Student: What are we binding? I have a target and a starting nanobody, with residues numbered sequentially along each chain.
Target, a glutathione peroxidase from an unclassified Phenylobacterium: MSEETPPALPDRLSVDPNSPYYDADVLQRNVGVRFKGQDKTNVEEYCVSEGWVRLAVGNSKDRHGNALTMKLQGPVEPYYREG
Starting nanobody, 114 residues: DVQLQESGGGLVQAGGSLRLSCAASGSIDDYYLLGWWRQAPGKEREFVARIESNGNIKLADSVKGRFTISIDSAENTLALQMNRLKPEDTAVYYCFAARLYGYWGQGTQVTVSS

Structure prediction before any mutation:
């Protein structure tokens, strides 16, 4: 059985496998995120209804070895990228 | 930005094997999902295999038991071992790497003759 159209993108999606918002089936389909009308390539998590993205801050790590991120408020539009 | 380059494609008889490799310009360990997709002429690109940052692996039903996906961190490559190849495996195979935003390779042709 093949799926002819992708599922609707979730309201919230995270790259962290320990997050309840992690979804590898969605992530494998190449998701883009527009934030305030601009494509962002460093998004680690988004939430449309709450209006925020979590962005990776370069290669910086916190004291536990996790990627440093910053949360920015604003309009979020996730989409499936062509390709 | 990462550049991905596939290699190892070619022509093989049905029942044969090929090993595809995908080299990355940056560290492959920086990505949360890595995989292989394929596209036959006149068809949509379809999922083949993935490996997740926690080590979980998923294979498409059509290749389960025949294909194996792996990471070689020392070589900084993603690999796809393809065994017992069939003519219906003929396609261009694409490497894929994603944080959330994903990147595709240029593709490598695999042709399986009957």

Tutor: The target is annotated as a glutathione peroxidase, a family of enzymes that reduce peroxides; this chain may be one domain of it. All structures and binding outcomes discussed here are computational predictions, not laboratory measurements.

Student: What does its site look like?

Tutor: It is mixed. Target residues Leu13, Val15, Leu27, Val31 and Val43 form a greasy patch, which the nanobody's Leu100 in CDR3 covers. Around it lie two acids: Asp25, modelled in salt bridges with binder Arg50 and Lys58 in CDR2, and Glu44, paired with binder Arg99 in CDR3. Polar loops around Asn30, Gly65 and Arg81 complete the surface. This starting design is our first baseline.

Student: The first round has one substitution, Tyr32→Arg in CDR1. How does it do?

Tutor: It scores about level with the baseline, so Tyr32 stays. Tyr32 touches target Val15 and Glu44 and hydrogen-bonds to Glu44. Arg32 keeps only the Val15 contact. Those contacts alone don't explain why the two come out even.

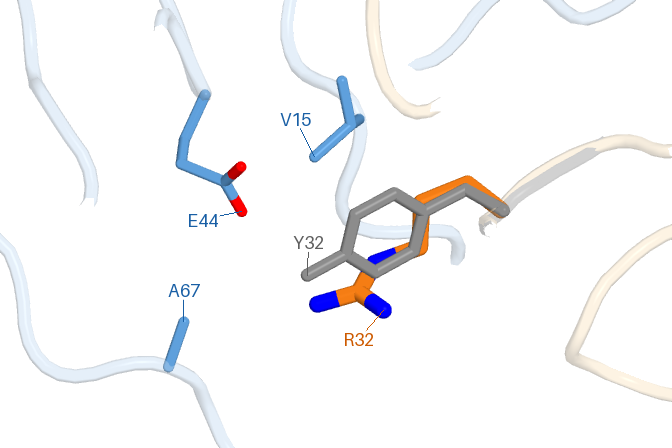
Tyr32→Arg beside target residues Val15, Glu44 and Ala67, with the old side chain gray, the new one orange and the target blue. Here and below, any dashes link polar atoms that lie close in one sampled model; the text counts only contacts that most of the models share.

Student: Next come two CDR3 substitutions together, Phe96→Pro and Arg99→Tyr. What happens?

Tutor: The pair is predicted to be very harmful, and the baseline is unchanged. Phe96 rests on target Gln28 and Asn30, while Arg99 holds its salt bridge with Glu44. The double variant gives no reliable predicted placement, so its new contacts can't be read. Losing an aromatic ring and a positive charge may both matter, but this round can't separate them.

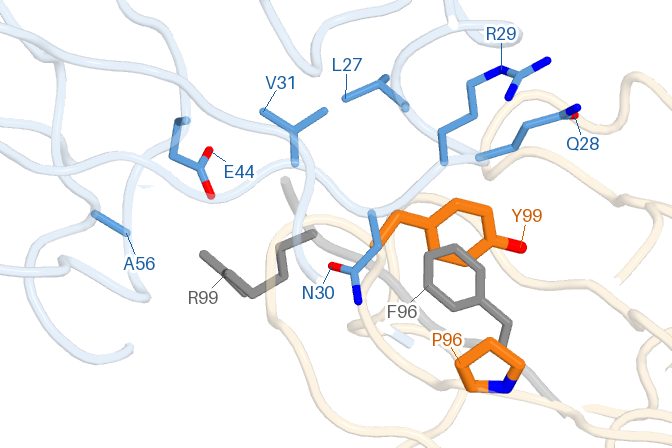
Phe96→Pro and Arg99→Tyr, laid onto the earlier design's pose, near target residues Gln28, Asn30 and Glu44.

Student: In CDR1, Tyr31→Met is paired with Leu33→Ile. Where does that land?

Tutor: It scores above the baseline, so Met31 and Ile33 are carried forward. The contacts don't show why: residue 31 has no steady target contact before or after, and Ile33 covers the same Ala24, Leu27 and Gln28 as Leu33 did. Credit can't be divided between the two.

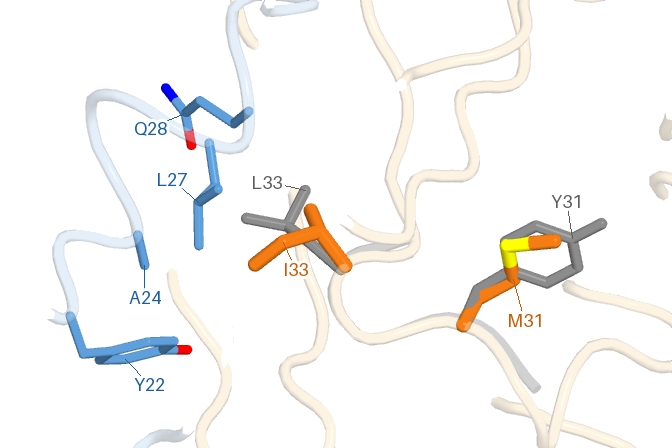
Tyr31→Met and Leu33→Ile near target residues Tyr22, Ala24, Leu27 and Gln28.

Student: Now Glu52→Ala, in CDR2?

Tutor: This one is predicted to weaken binding, so Glu52 stays. Glu52 hydrogen-bonds to target Tyr22 and lies against Tyr22 and Ala24; Ala52 only grazes them. The likely cost is the lost hydrogen bond, which alanine's small nonpolar side chain can't replace.

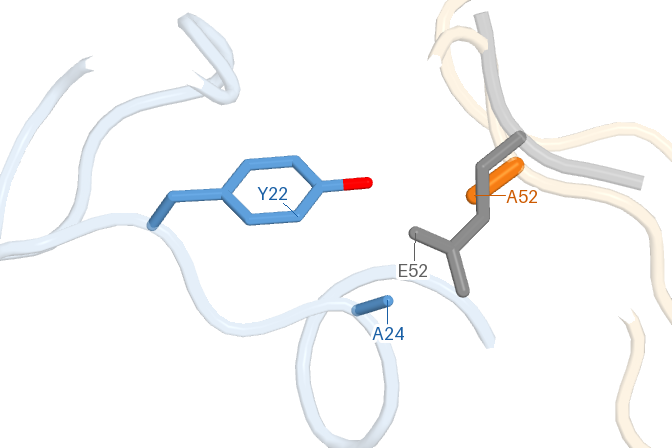
Glu52→Ala near target residues Tyr22 and Ala24.

Student: And Glu52→Leu, a larger nonpolar side chain at the same place?

Tutor: It is predicted to impair binding severely, and Glu52 stays again. The model can't settle on a trustworthy arrangement, so there are no new contacts to compare. Like alanine, leucine can't hydrogen-bond to Tyr22 through its side chain, which probably contributes.

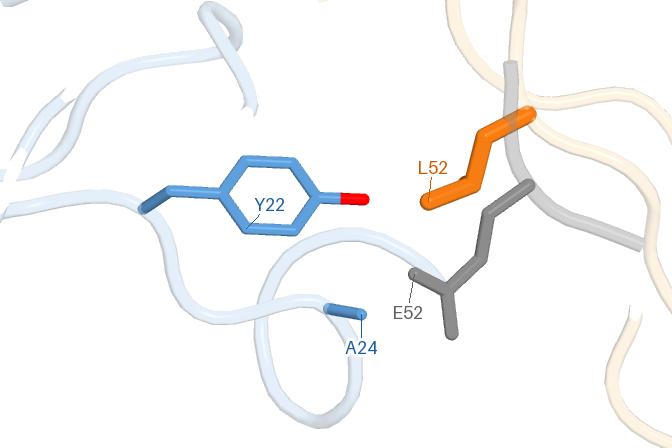
Glu52→Leu near target residues Tyr22 and Ala24.

Student: Tyr32→Arg returns, this time with Met31 and Ile33 in place. Same answer?

Tutor: No, here it is predicted to strengthen binding, and Arg32 joins the baseline. Its side chain now hydrogen-bonds to Asn66 and to the backbone of Val15 and Gly65, and it lies against Val15 and Pro17. Those polar bonds plausibly outweigh the lost Glu44 contact, along with two side effects: binder Arg99 now sits near target Lys61, a like charge, and Gly102 loses its backbone hydrogen bond to Asn30.

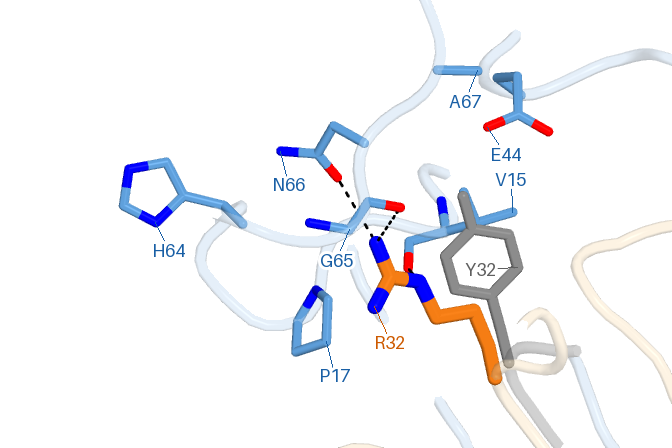
Tyr32→Arg near target residues Val15, Pro17, Gly65 and Asn66.

Student: What about Gly102→Ser in CDR3?

Tutor: It scores below the baseline, so Gly102 remains. Gly102 makes a backbone hydrogen bond to target Arg81. Ser102 keeps that and adds side-chain hydrogen bonds to Asn30 and Arg81. Elsewhere, though, Arg32 loses its bond to Asn66 and Phe96 its contact with Asn30, which may offset the gain.

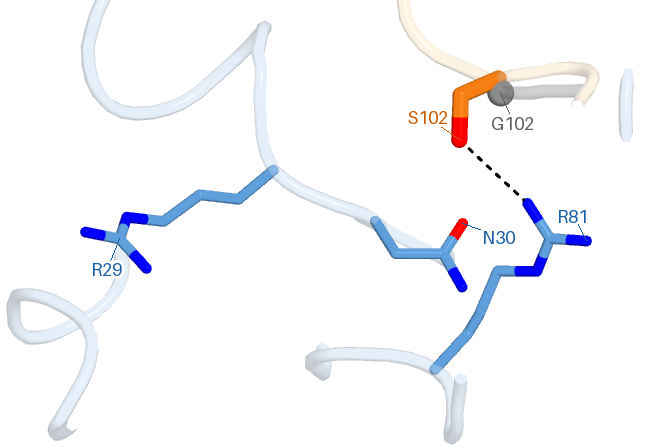
Gly102→Ser near target residues Arg29, Asn30 and Arg81.

Student: Next, Arg32→Phe together with Tyr101→Leu?

Tutor: The pair is predicted to destabilize the complex strongly, and neither is kept. Phe32 touches only Val15, with none of arginine's hydrogen bonds. Leu101 still covers target Thr41 and Arg81 but loses tyrosine's hydrogen bond to Arg81. Both swaps remove polar bonding, a plausible cause, though their shares are unknown.

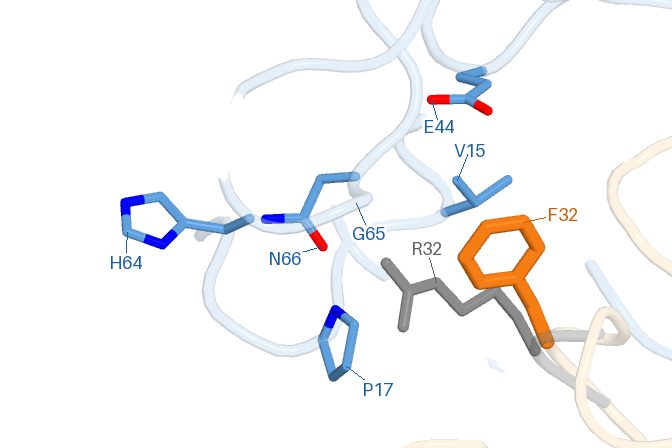
Arg32→Phe near target residues Val15, Pro17, Gly65 and Asn66.

Student: Then four at once: Arg32→Asn, Ile33→Val, Leu100→Asp and Gly102→Tyr?

Tutor: The set scores far below the baseline and is dropped. No dependable interface is predicted, so the new contacts are unknown. One suspect is Leu100→Asp, which would put a charge where leucine covers the greasy patch, but four simultaneous changes prove nothing about any one.

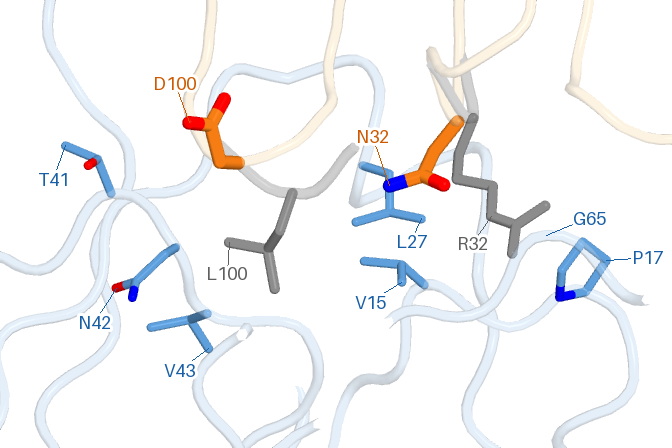
Arg32→Asn and Leu100→Asp, laid onto the earlier design's pose, near target residues Val15, Leu27, Val43 and Gly65.

Student: Another four: Met31→Trp, Arg32→Tyr, Ile33→Leu and Asn56→Thr?

Tutor: Together they are predicted to be very harmful, so the baseline holds. Tyr32 regains its contact and hydrogen bond with Glu44 but gives up arginine's bonds to Val15, Gly65 and Asn66, a likely part of the loss. Leu33 covers the same residues as Ile33, and positions 31 and 56 have no steady target contact either way.

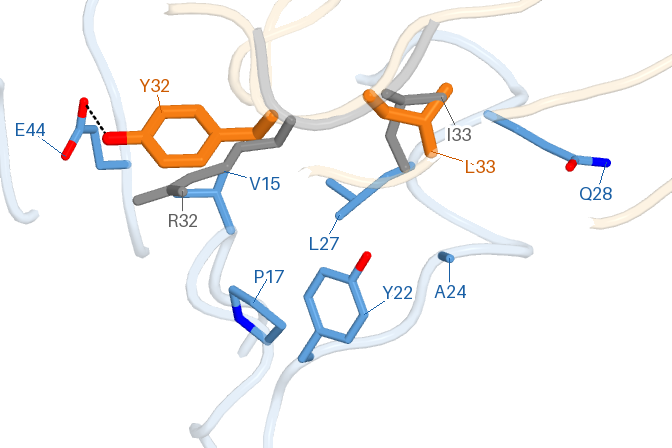
Arg32→Tyr and Ile33→Leu near target residues Val15, Ala24, Leu27 and Glu44.

Student: How about Asp30→Ser, Glu52→Leu, Ile57→Thr and Gly102→Ser?

Tutor: That combination is predicted to weaken binding greatly; none of it is carried forward. Leu52 touches Ala24 but loses Tyr22 and its hydrogen bond, probably a real cost given the earlier rounds at 52. Ser102 again bonds to Asn30 and Arg81. Residue 30 merely brushes Lys61 before and after, and residue 57 makes no steady contact.

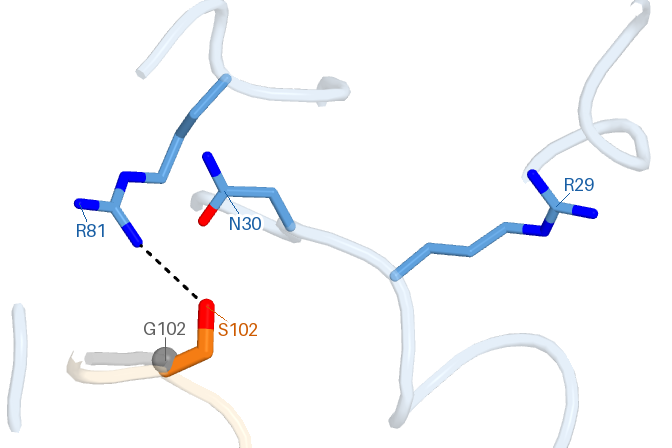
Gly102→Ser near target residues Arg29, Asn30 and Arg81.

Student: A single substitution now, Arg32→Asp?

Tutor: It falls far below the baseline, and Arg32 stays. Asp32 touches only Val15, without the bonds to Val15's backbone, Gly65 or Asn66. It also swaps a positive charge for a negative one in a region that includes the target's acidic Glu44, which may add to the harm.

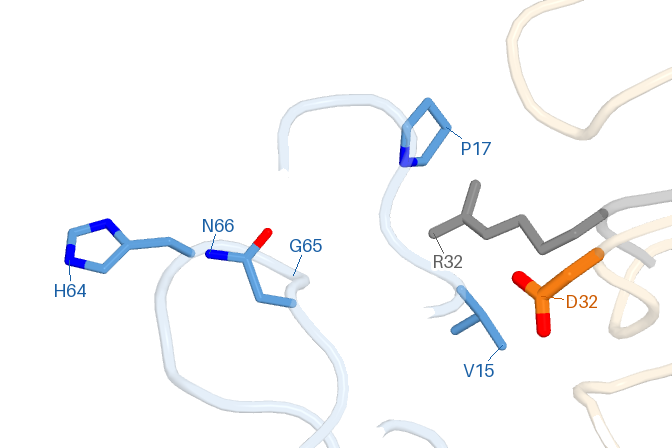
Arg32→Asp near target residues Val15, His64, Gly65 and Asn66.

Student: Next, Asp29→Ser, Asp30→Ser, Glu52→Leu and Asn54→Asp?

Tutor: The group is predicted to be very harmful and is set aside. The prediction yields no pose worth reading. In the baseline, Asp29 makes no steady contact, while Asp30 and Asn54 only graze Lys61 and Pro17. Glu52, with its bond to Tyr22, has the most to lose, though the round can't isolate it.

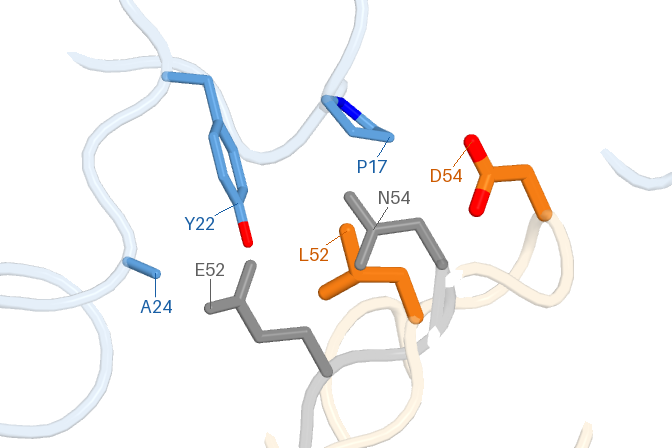
Glu52→Leu and Asn54→Asp near target residues Pro17, Tyr22 and Ala24.

Student: And Phe96→Pro by itself?

Tutor: Alone, it is predicted to impair binding badly, so Phe96 stays. Again the model offers no clear placement. Proline lacks the aromatic ring that lies on Gln28 and Asn30, a likely reason. So this substitution is damaging without Arg99→Tyr, whose own effect remains unknown.

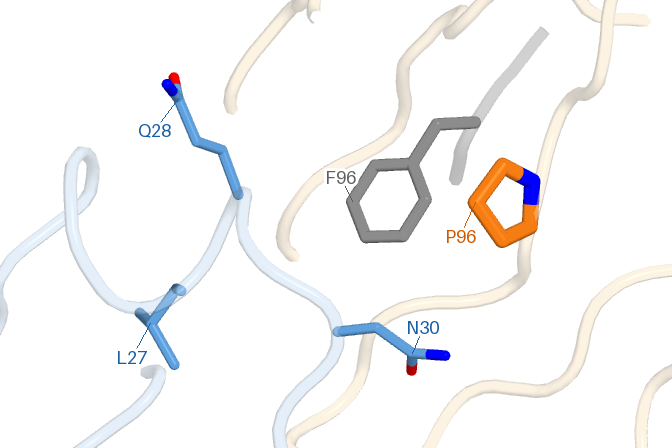
Phe96→Pro near target residues Leu27, Gln28 and Asn30.

Student: What of Arg32→Phe with Gly102→Leu?

Tutor: The pair scores far below the baseline, and both are rejected. Phe32 touches Val15 and Glu44 but has no hydrogen bonds to offer from its side chain, probably a handicap here. Leu102 reaches Gln28 and Arg29 and keeps the backbone bond to Arg81, yet Phe96 loses Asn30 and Ile33 loses Gln28.

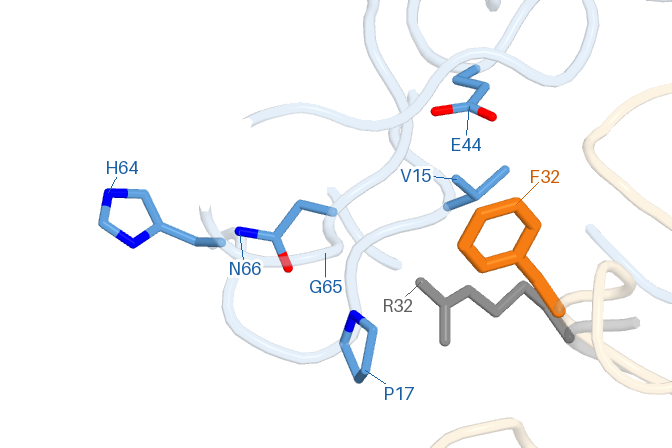
Arg32→Phe near target residues Val15, Glu44, Gly65 and Asn66.

Student: Arg32→Trp, on its own?

Tutor: It is predicted to destabilize the complex markedly, so Arg32 remains. Trp32 still covers Val15 and Pro17 and hydrogen-bonds to Glu44, but the bonds to Asn66 and to the backbone of Val15 and Gly65 are gone. Contact area from a big ring apparently doesn't make up for them.

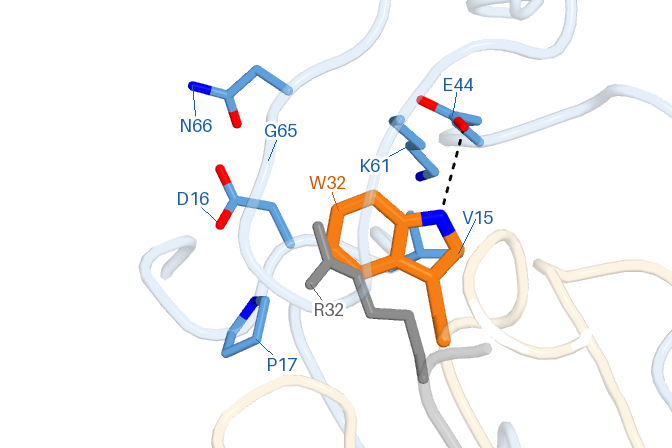
Arg32→Trp near target residues Val15, Pro17, Glu44, Gly65 and Asn66.

Student: Now Asp29→Phe, Leu34→Met, Asn56→Ser and Gly102→Ser, all together?

Tutor: This set is predicted to improve binding, and all four enter the baseline. Ser102 adds side-chain hydrogen bonds to Asn30 and Arg81, and Arg32 gains one to the backbone of His64. Yet Gly102→Ser alone scored lower earlier, and the other three positions have no steady target contact, so the contacts don't settle what drives the gain.

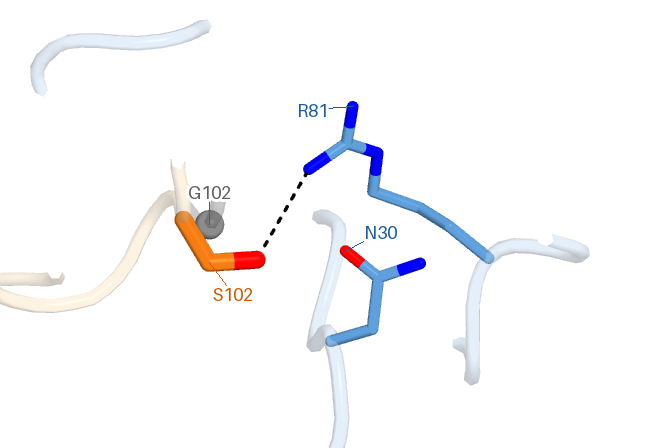
Gly102→Ser near target residues Asn30 and Arg81.

Student: So which design finishes on top?

Tutor: This latest baseline, predicted to bind far better than the start. It carries Phe29, Met31, Arg32, Ile33, Met34, Ser56 and Ser102.
Final design: DVQLQESGGGLVQAGGSLRLSCAASGSIFDMRIMGWWRQAPGKEREFVARIESNGSIKLADSVKGRFTISIDSAENTLALQMNRLKPEDTAVYYCFAARLYSYWGQGTQVTVSS

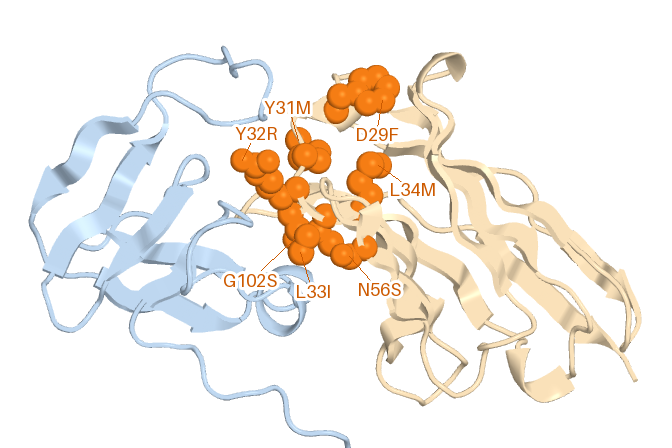
The whole final complex, with the target pale blue, the nanobody pale orange and the side chains that differ from the start shown as orange spheres.

Student: What, then, does this target want from a binder?

Tutor: The predictions favor a long, positive, hydrogen-bonding side chain at 32, reaching the loop around Gly65 and Asn66. In the improved background, Asp and Trp each fare far worse alone, and Phe, Tyr and Asn do so in combinations. Arginine's advantage depends on context, since it only tied with Tyr at the start.

Position 52 favors an acid that can hydrogen-bond to Tyr22: Ala is worse, Leu far worse. Position 96 favors Phe over Pro. At 33, Ile or Leu covers the same surface, and their ranking is unresolved.

Leu100 suits the greasy patch, and Tyr101 both covers and bonds to Arg81, but each was changed only in company. Arg50, Lys58 and Arg99 match the acids Asp25 and Glu44; keeping them is sensible, though 50 and 58 were never varied and 99 only alongside Phe96→Pro. Ser102 helps only as part of a set, so treat it cautiously. Above all, avoid trading a bonded polar side chain for a merely greasy one at 32 or 52.